Engineer: The target is an N-acetyltransferase domain-containing protein from Bacillales.

Target sequence: MGRNNLNIVSLERATIPDAEAIFNMQVKAFMPLMEKYKDYDINPANETIDRVVSRITNPQGIFYKILLDTKLVGGIRIFWKEDVHFWISPMFISPTHQGQGIAKKAILLVEESFPQAISWELATILEEERNCHLYEKMGYIQTGEKRRINDNTTLVFYKKSV

Starting nanobody, numbered sequentially like the target: QVQLVESGGGLVQAGGSLRLSCAASGSTFSDYSIGWYRQAPGKERELVAAINPSGSNTYYADSVKGRFTISRDNAKNTVYLQMNSLKPEDTAVYYCAARDGYEPKYYWGQGTQVTVSS

Here is the predicted structure of the unmutated complex.
């Protein structure tokens, strides 16, 4: 009983030694979506570890580890244009920690970290209503752009103007 | 950043074949899913075929299944679209696009015209 679990969500910049853990978690987090939506050609579960490394080392972005207390529970990568127009991609939470509000807290933390931001943008699967509702509750608005991926999957784009 | 150049378009009789190529420069081509899109006059651009970064997974629109085959050669930074049994309805400008997961930005080629005469 003597453990003090505060359930604090925090972000830490990933480095190359983190790539394998991040990659394995990315695959686990996205595999159920790939099975459901059959978006095999673009699903992050089908990326290579080299893609994770390239995102970690890209100077036009930051790949964050999402920590619950001290435990790695997800990832959130951002990148930008002119240091004021930000994109979030990918973002994922370990399957065993989903549904606990961690994604919401991670998004808030990245938004707070860049007070100069004019806009935040992301894409998600339209048919995965949970994710769409999350972003809408956080003040993101559909841009109207949609991209059909296959019979089961449409990407929808969200933007939050600050 | 990746730069794409399509080639292989032209005029062909119905029932004929063409092979389109999409050659990449500038970035690591093998990081991207590649989609072939087409746009006929007055119509929206539509996805025709796609292939994931490793080449292990493909997608085809129903209108081209069994007739078109997408493939990639990552050593040559090139994606191919083999188009067989062409129909006049396949007449369009064909574009390749490099796509990175669910990211909103696609990198587009300039397009190559395919015209199928009856």
């Amino acid at each position: 009983m003597g453990r003090n679990n505060l359930n604090i969500v925090s972000l830490e910049r990933a480095t190359i030694p983190d790539a394998e853990a991040i990659f394995n978690m990315q695959v686990k987090a996205f595999m159920p979506l790939m099975e459901k939506y059959k978006d095999y050609d673009i699903n992050p579960a089908n990326e290579t570890i080299d893609r994770v490394v390239s995102r970690i080392t890209n100077p036009q972005g930051i790949f964050y580890k999402i920590l619950l207390d001290t435990k790695l529970v997800g990832g959130i990568r951002i990148f930008w244009k002119e240091d004021v127009h930000f994109w979030i991609s990918p973002m994922f939470i370990s399957p065993t920690h989903q549904g606990q509000g961690i994604a919401k807290k991670a998004i808030l933390l990245v938004e707070e970290s860049f007070p100069q931001a004019i806009s935040w943008e992301l894409a998600t699967i339209l048919e995965e209503e949970r994710n769409c509702h999350l972003y809408e509750k956080m003040g993101y608005i559909q841009t109207g752009e949609k991209r059909r991926i296959n019979d089961n999957t449409t990407l929808v784009f969200y933007k939050k103007s600050v | 950043q990746v730069q794409l150049v399509e080639s292989g378009g032209g005029l062909v009789q119905a029932g004929g074949s063409l092979r389109l190529s999409c050659a990449a420069s500038g970035s690591t081509f093998s990081d991207y899913s590649i989609g072939w899109y087409r746009q006929a006059p007055g119509k929206e651009r539509e996805l025709v075929a796609a292939i994931n970064p490793s080449g292990s997974n493909t997608y085809y629109a129903d209108s081209v299944k069994g007739r078109f085959t997408i493939s990639r050669d990552n050593a040559k930074n090139t994606v191919y679209l083999q188009m067989n049994s062409l129909k006049p309805e396949d007449t369009a400008v064909y574009y390749c696009a490099a796509r990175d997961g669910y990211e909103p930005k696609y990198y587009w080629g300039q397009g190559t015209q395919v015209t199928v005469s009856s």

Analyst: All structures and binding outcomes here are computed predictions, with no assay behind them.

Engineer: The binder's Ser54, in CDR2, has no steady contact with the target. What does Ser54 to Gly do to binding?

Analyst: It impairs predicted binding, and the variant has no reliable pose. Contacts don't explain this, though glycine may make the loop too flexible.

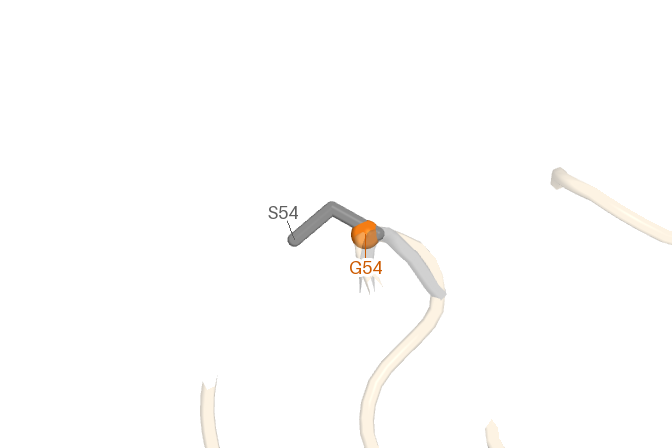
Ser54 to Gly laid onto the earlier pose, with old side chains gray, new ones orange and target residues blue, though none is close enough to draw here. In every panel, a dashed line is a polar contact in that particular model; a bond that most other predictions lack is treated as absent in the text.

Engineer: Asn52, also in CDR2, rests against the target's Asp41. Is binding gained or reduced with Asn52 to Gly?

Analyst: Reduced, in the prediction, again without a trustworthy pose. In this design the side chain may help seat the loop.

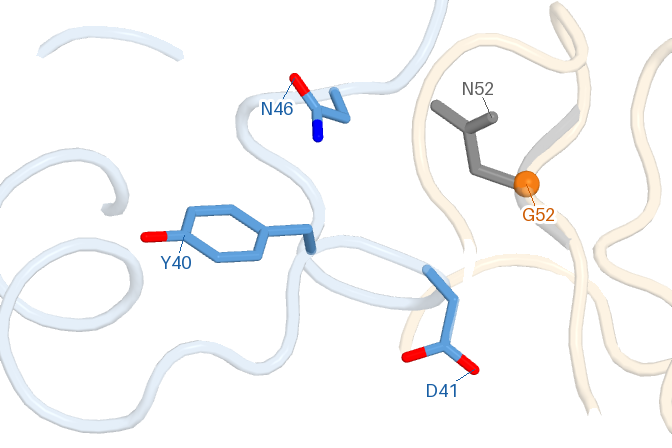
Asn52 to Gly laid onto the earlier pose, with the target's Tyr40, Asp41 and Asn46.

Engineer: Take Asn57 to Phe in CDR2, with Tyr102 to Arg and Glu103 to Ser in CDR3. Asn57 contacts the target's Tyr40 and Asn46. Tyr102 hydrogen-bonds to its Asp39 and Asn43 and nestles among Ile42, Pro44, Ile125 and Leu155, while Glu103 pairs with its Arg55 and Arg77. Better, worse or tie?

Analyst: Worse, as modelled, with no dependable pose. Putting a charge in a largely hydrophobic pocket and removing two salt bridges could both hurt, but the three changes can't be separated.

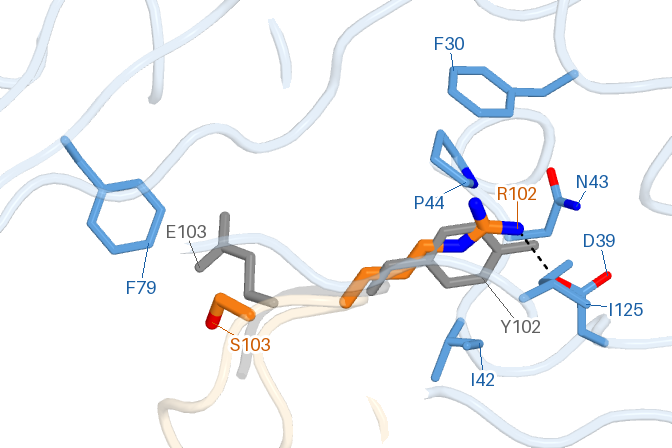
Tyr102 to Arg and Glu103 to Ser, with target residues including Phe30, Ile42, Phe79 and Ile125.

Engineer: In CDR1, Asp31 forms a salt bridge with the target's Arg51, and Ser33 hydrogen-bonds to the backbone of its Asp41. With Asp31 to Phe and Ser33 to Gly, does the variant bind more tightly than the running best?

Analyst: Yes, it is predicted to bind far more tightly, and becomes the running best. Phe31 lies against the target's helical Asp50, Arg51 and Ser54, while Gly33 only grazes Asp41. The binder's Asn52 trades Asp41 for a hydrogen bond to Asn46, and its Tyr59 reaches Lys38. The ring may cover the helix while glycine makes room, but neither change is isolated.

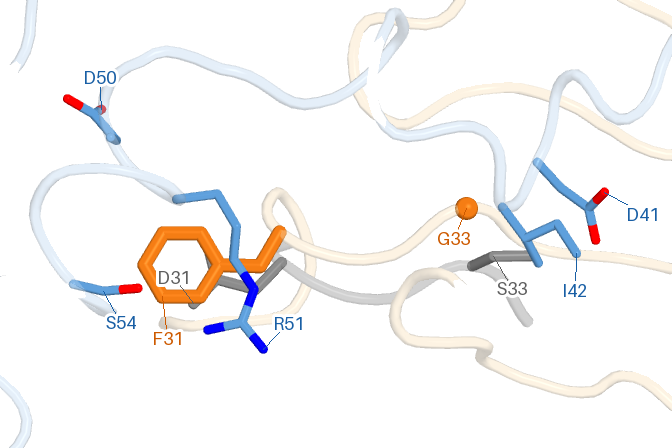
Asp31 to Phe and Ser33 to Gly, with the target's Asp41, Ile42, Asp50, Arg51 and Ser54.

Engineer: Tyr59 in CDR2 now touches the target's Lys38, Tyr40 and Asn150. Arg99 in CDR3 lies against its Ile42, near the like-charged Arg147. Would Tyr59 to Met with Arg99 to His strengthen the grip?

Analyst: No, the predicted grip weakens. His99 hydrogen-bonds to Asp41 and still touches Ile42, but Met59 keeps only Tyr40, and the binder's Phe31 loses Asp50. Losing the broad tyrosine ring may matter, though either change could be responsible.

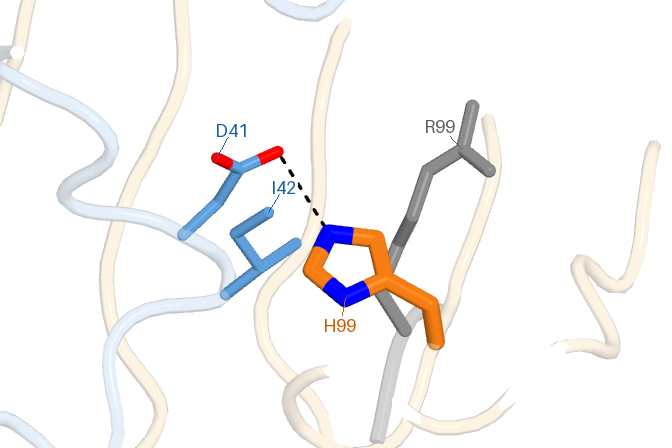
Arg99 to His, with the target's Asp41 and Ile42.

Engineer: Asp100 in CDR3 forms salt bridges with the target's Arg51 and Arg55, but sits near its Glu47. What does Asp100 to Gly do?

Analyst: It leaves computed binding about unchanged, so the running best stays. The salt bridges go, while the backbone of the binder's Gly101 and Tyr102 gains hydrogen bonds to Ile42, Trp87 and Ser89. Those bonds, and relief from Glu47, may offset the loss.

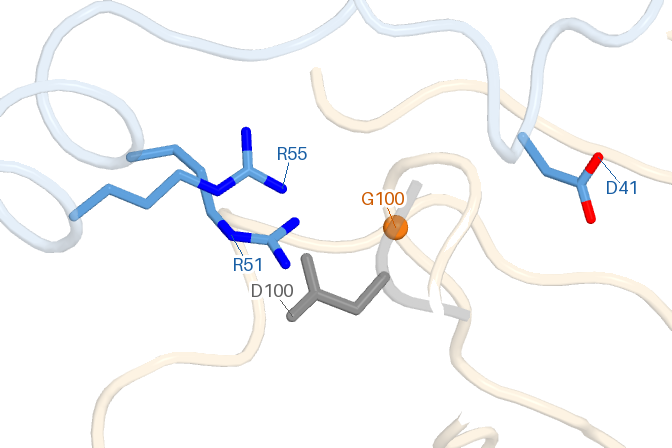
Asp100 to Gly, with the target's Asp41, Arg51 and Arg55.

Engineer: The binder's Phe31 covers the target's Asp50, Arg51 and Ser54. Is binding gained or reduced with Phe31 to Gln?

Analyst: Predicted binding is reduced. Gln31 touches only Arg51. This suggests the ring contributes in its own right: even a polar helix offers flat and aliphatic surfaces to lie against.

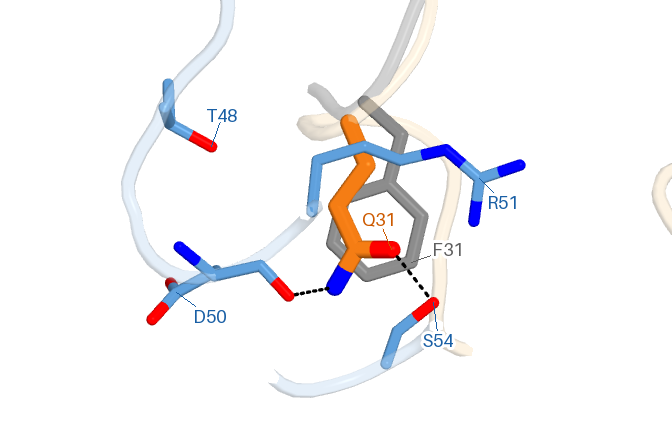
Phe31 to Gln, with the target's Thr48, Asp50, Arg51 and Ser54.

Engineer: The binder's Arg99 still touches the target's Ile42 and neighbors its Arg147. Is Arg99 to Asp better, worse or a tie?

Analyst: Far worse in the prediction, and no convincing pose emerges. An acid might suit Arg147, but the target's Asp41 is also nearby and would probably repel it. Aspartate also offers little to lay against Ile42.

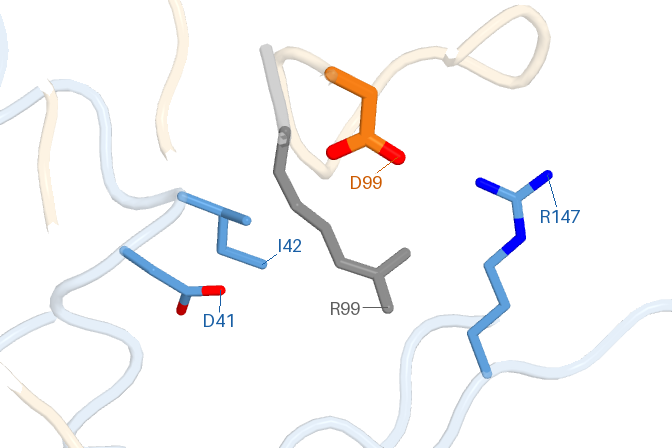
Arg99 to Asp, with the target's Asp41, Ile42 and Arg147.

Engineer: Tyr106 in CDR3 leans on the target's Arg147. Does the Tyr106 to Glu variant bind more tightly than the running best?

Analyst: Yes, more tightly as modelled, and the change carries forward. Glu106 keeps the contact and adds a salt bridge with Arg147. From this position, an acid seems well placed to answer that positive charge.

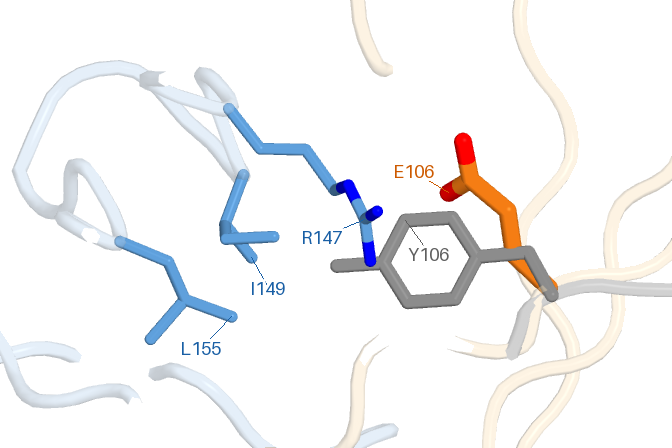
Tyr106 to Glu, with the target's Arg147, Ile149 and Leu155.

Engineer: Thr58 in CDR2 only brushes the target's Tyr40. Would Thr58 to Ala strengthen the grip?

Analyst: Yes, it strengthens predicted binding and joins the running best. Ala58 has just as little contact with Tyr40, so the contacts don't explain the gain.

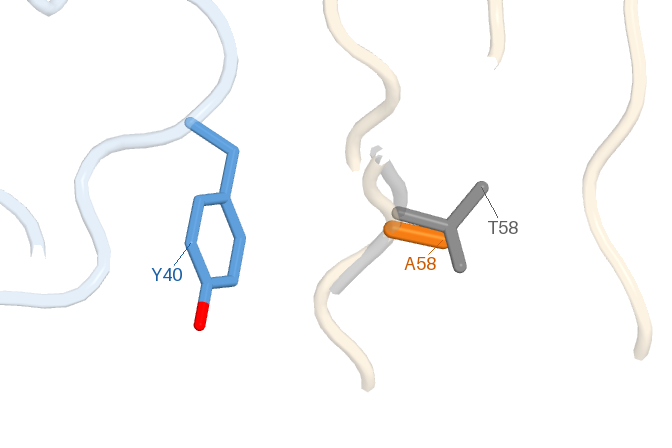
Thr58 to Ala, with the target's Tyr40.

Engineer: Next door, the binder's Asn57 rests on that same Tyr40. What does Asn57 to Gly do?

Analyst: It is expected to impair binding. Gly57 hardly reaches Tyr40, so a side chain here probably supplies useful contact with the ring, and may steady the loop.

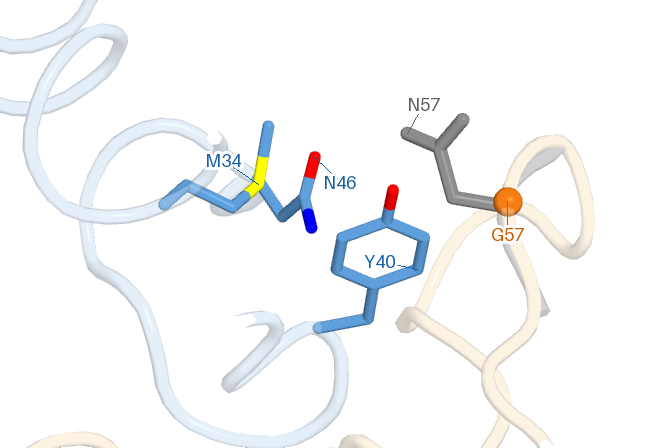
Asn57 to Gly, with the target's Met34, Tyr40 and Asn46.

Engineer: Consider Ile34 to Met in CDR1, with Asn52 to Gly and Asp100 to Gln. Ile34 scarcely meets the target's Asp41, Asn52 hydrogen-bonds to its Asn46, and Asp100 pairs with its Arg51 and Arg55 near Glu47. Is binding gained or reduced?

Analyst: Gained, by prediction, and all three carry forward. Met34 and Gly52 make little contact, while Gln100 hydrogen-bonds to Arg51 without a charge to repel Glu47. The binder's Asn57 takes over the bond to Asn46, and the backbone of its Gly101 and Tyr102 bonds to Ile42 and Ser89.

No single change can take the credit. Gly52 hurt on its own in the starting design, so its effect may depend on its neighbors, or the other changes may outweigh it.

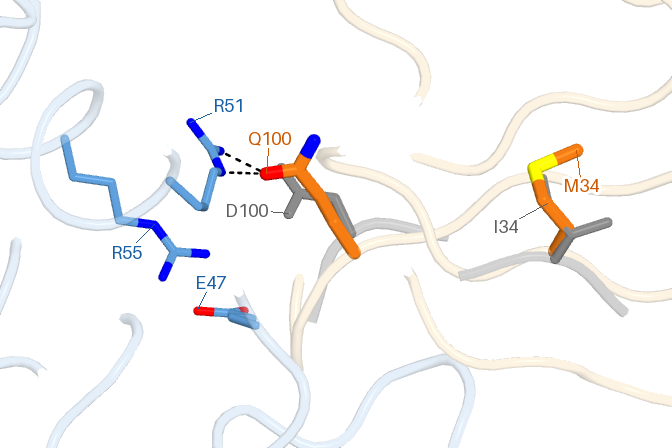
Asp100 to Gln and Ile34 to Met, with the target's Glu47, Arg51 and Arg55.

Engineer: The binder's Asn57 now both touches the target's Tyr40 and hydrogen-bonds to its Asn46. Asn57 to Gln: better, worse or tie?

Analyst: A predicted tie, so Asn57 stays. Gln57 keeps Tyr40 but loses the hydrogen bond. Taken with the glycine variant, this suggests that contact with Tyr40 matters more than the bond to Asn46.

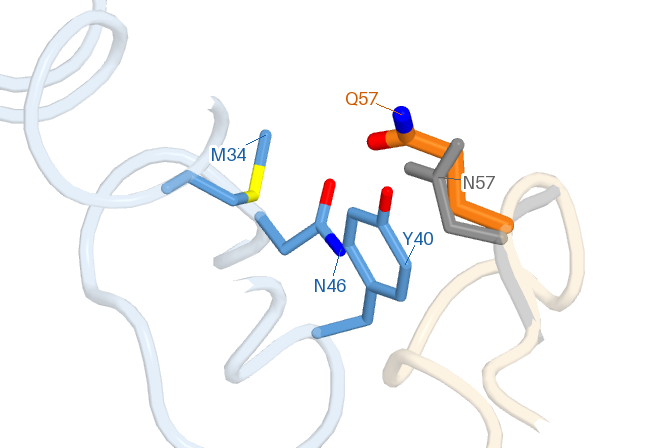
Asn57 to Gln, with the target's Met34, Tyr40 and Asn46.

Engineer: The binder's Gly33 makes only glancing contact with the target's Asp41. Does the Gly33 to Arg variant bind more tightly than the running best?

Analyst: No, far less tightly in the prediction. Arg33 forms a salt bridge with Asp41, touches Ile42 and hydrogen-bonds to the backbone of Ile149. But the pose shifts, and despite other new contacts, the binder's Leu47, Ala50 and Pro53 lose Asn150, Asp41 and Asn46, respectively. Arginine is probably too bulky here to leave the rest in place.

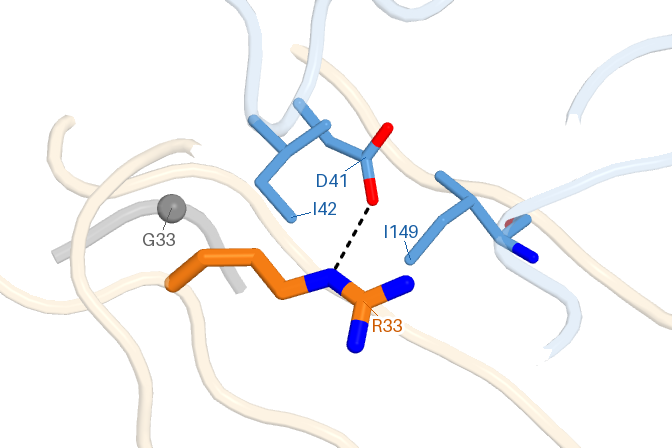
Gly33 to Arg, with the target's Asp41, Ile42 and Ile149.

Engineer: In the running best, Arg99 forms a salt bridge with the target's Asp41, besides touching Ile42 near Arg147. Would Arg99 to Trp strengthen the grip?

Analyst: No, the modelled grip is far weaker. Trp99 touches all three but cannot form the salt bridge. The binder's Glu103 gains one with Arg51, yet its Asn57, Gly101 and Tyr102 lose hydrogen bonds to Asn46, Ile42 and Asp39. Since the histidine and aspartate variants also fall short, a long, flexible positive side chain seems to fit best.

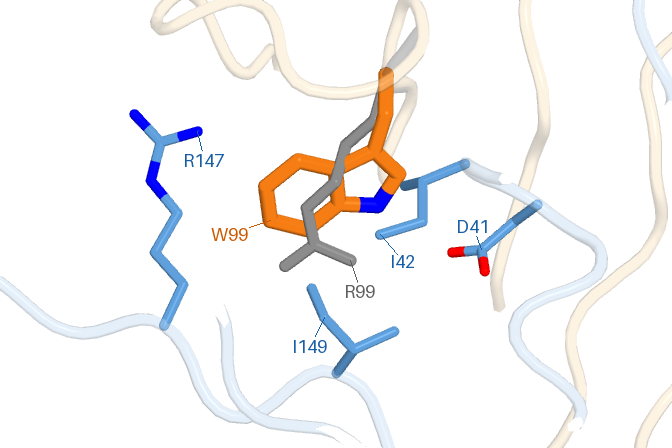
Arg99 to Trp, with the target's Asp41, Ile42, Arg147 and Ile149.

Engineer: Which design is best overall?

Analyst: The one carrying Phe31, Gly33, Met34, Gly52, Ala58, Gln100 and Glu106. It is predicted to bind far better than the start, with a confidently modelled interface.

Final sequence: QVQLVESGGGLVQAGGSLRLSCAASGSTFSFYGMGWYRQAPGKERELVAAIGPSGSNAYYADSVKGRFTISRDNAKNTVYLQMNSLKPEDTAVYYCAARQGYEPKEYWGQGTQVTVSS

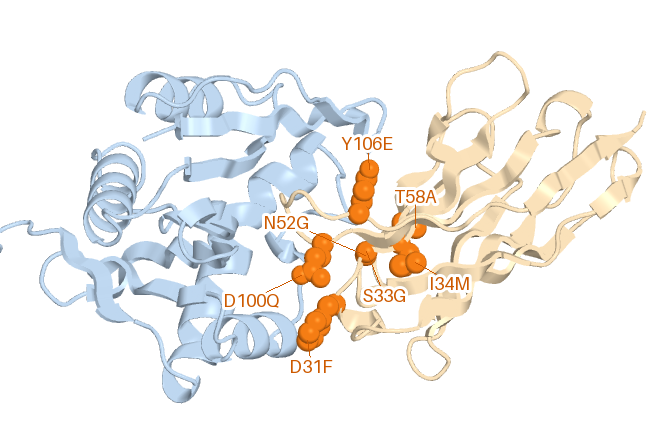
The final complex, with the target pale blue, the binder pale orange and side chains that differ from the start as orange spheres.

Engineer: What does this target want from a binder?

Analyst: The predictions favor a CDR3 with Tyr102 in the hydrophobic pocket around the target's Phe30, Ile42 and Ile125, and Glu103 paired with its Arg55 and Arg77, though neither position is varied alone. They favor arginine at binder position 99, facing the target's Asp41, and an acid at 106, facing its Arg147. Position 100 needs no charge.

Elsewhere on the binder, they favor an aromatic ring at 31 against the helix bearing Arg51, a tiny residue at 33, an amide side chain at 57 against Tyr40, alanine at 58 and probably tyrosine at 59. They argue against bulk at 33, an acid or a large ring at 99, and glycine at 54 or 57, while glycine at 52 succeeds only alongside other changes. An added salt bridge is not expected to help if it displaces the rest of the interface.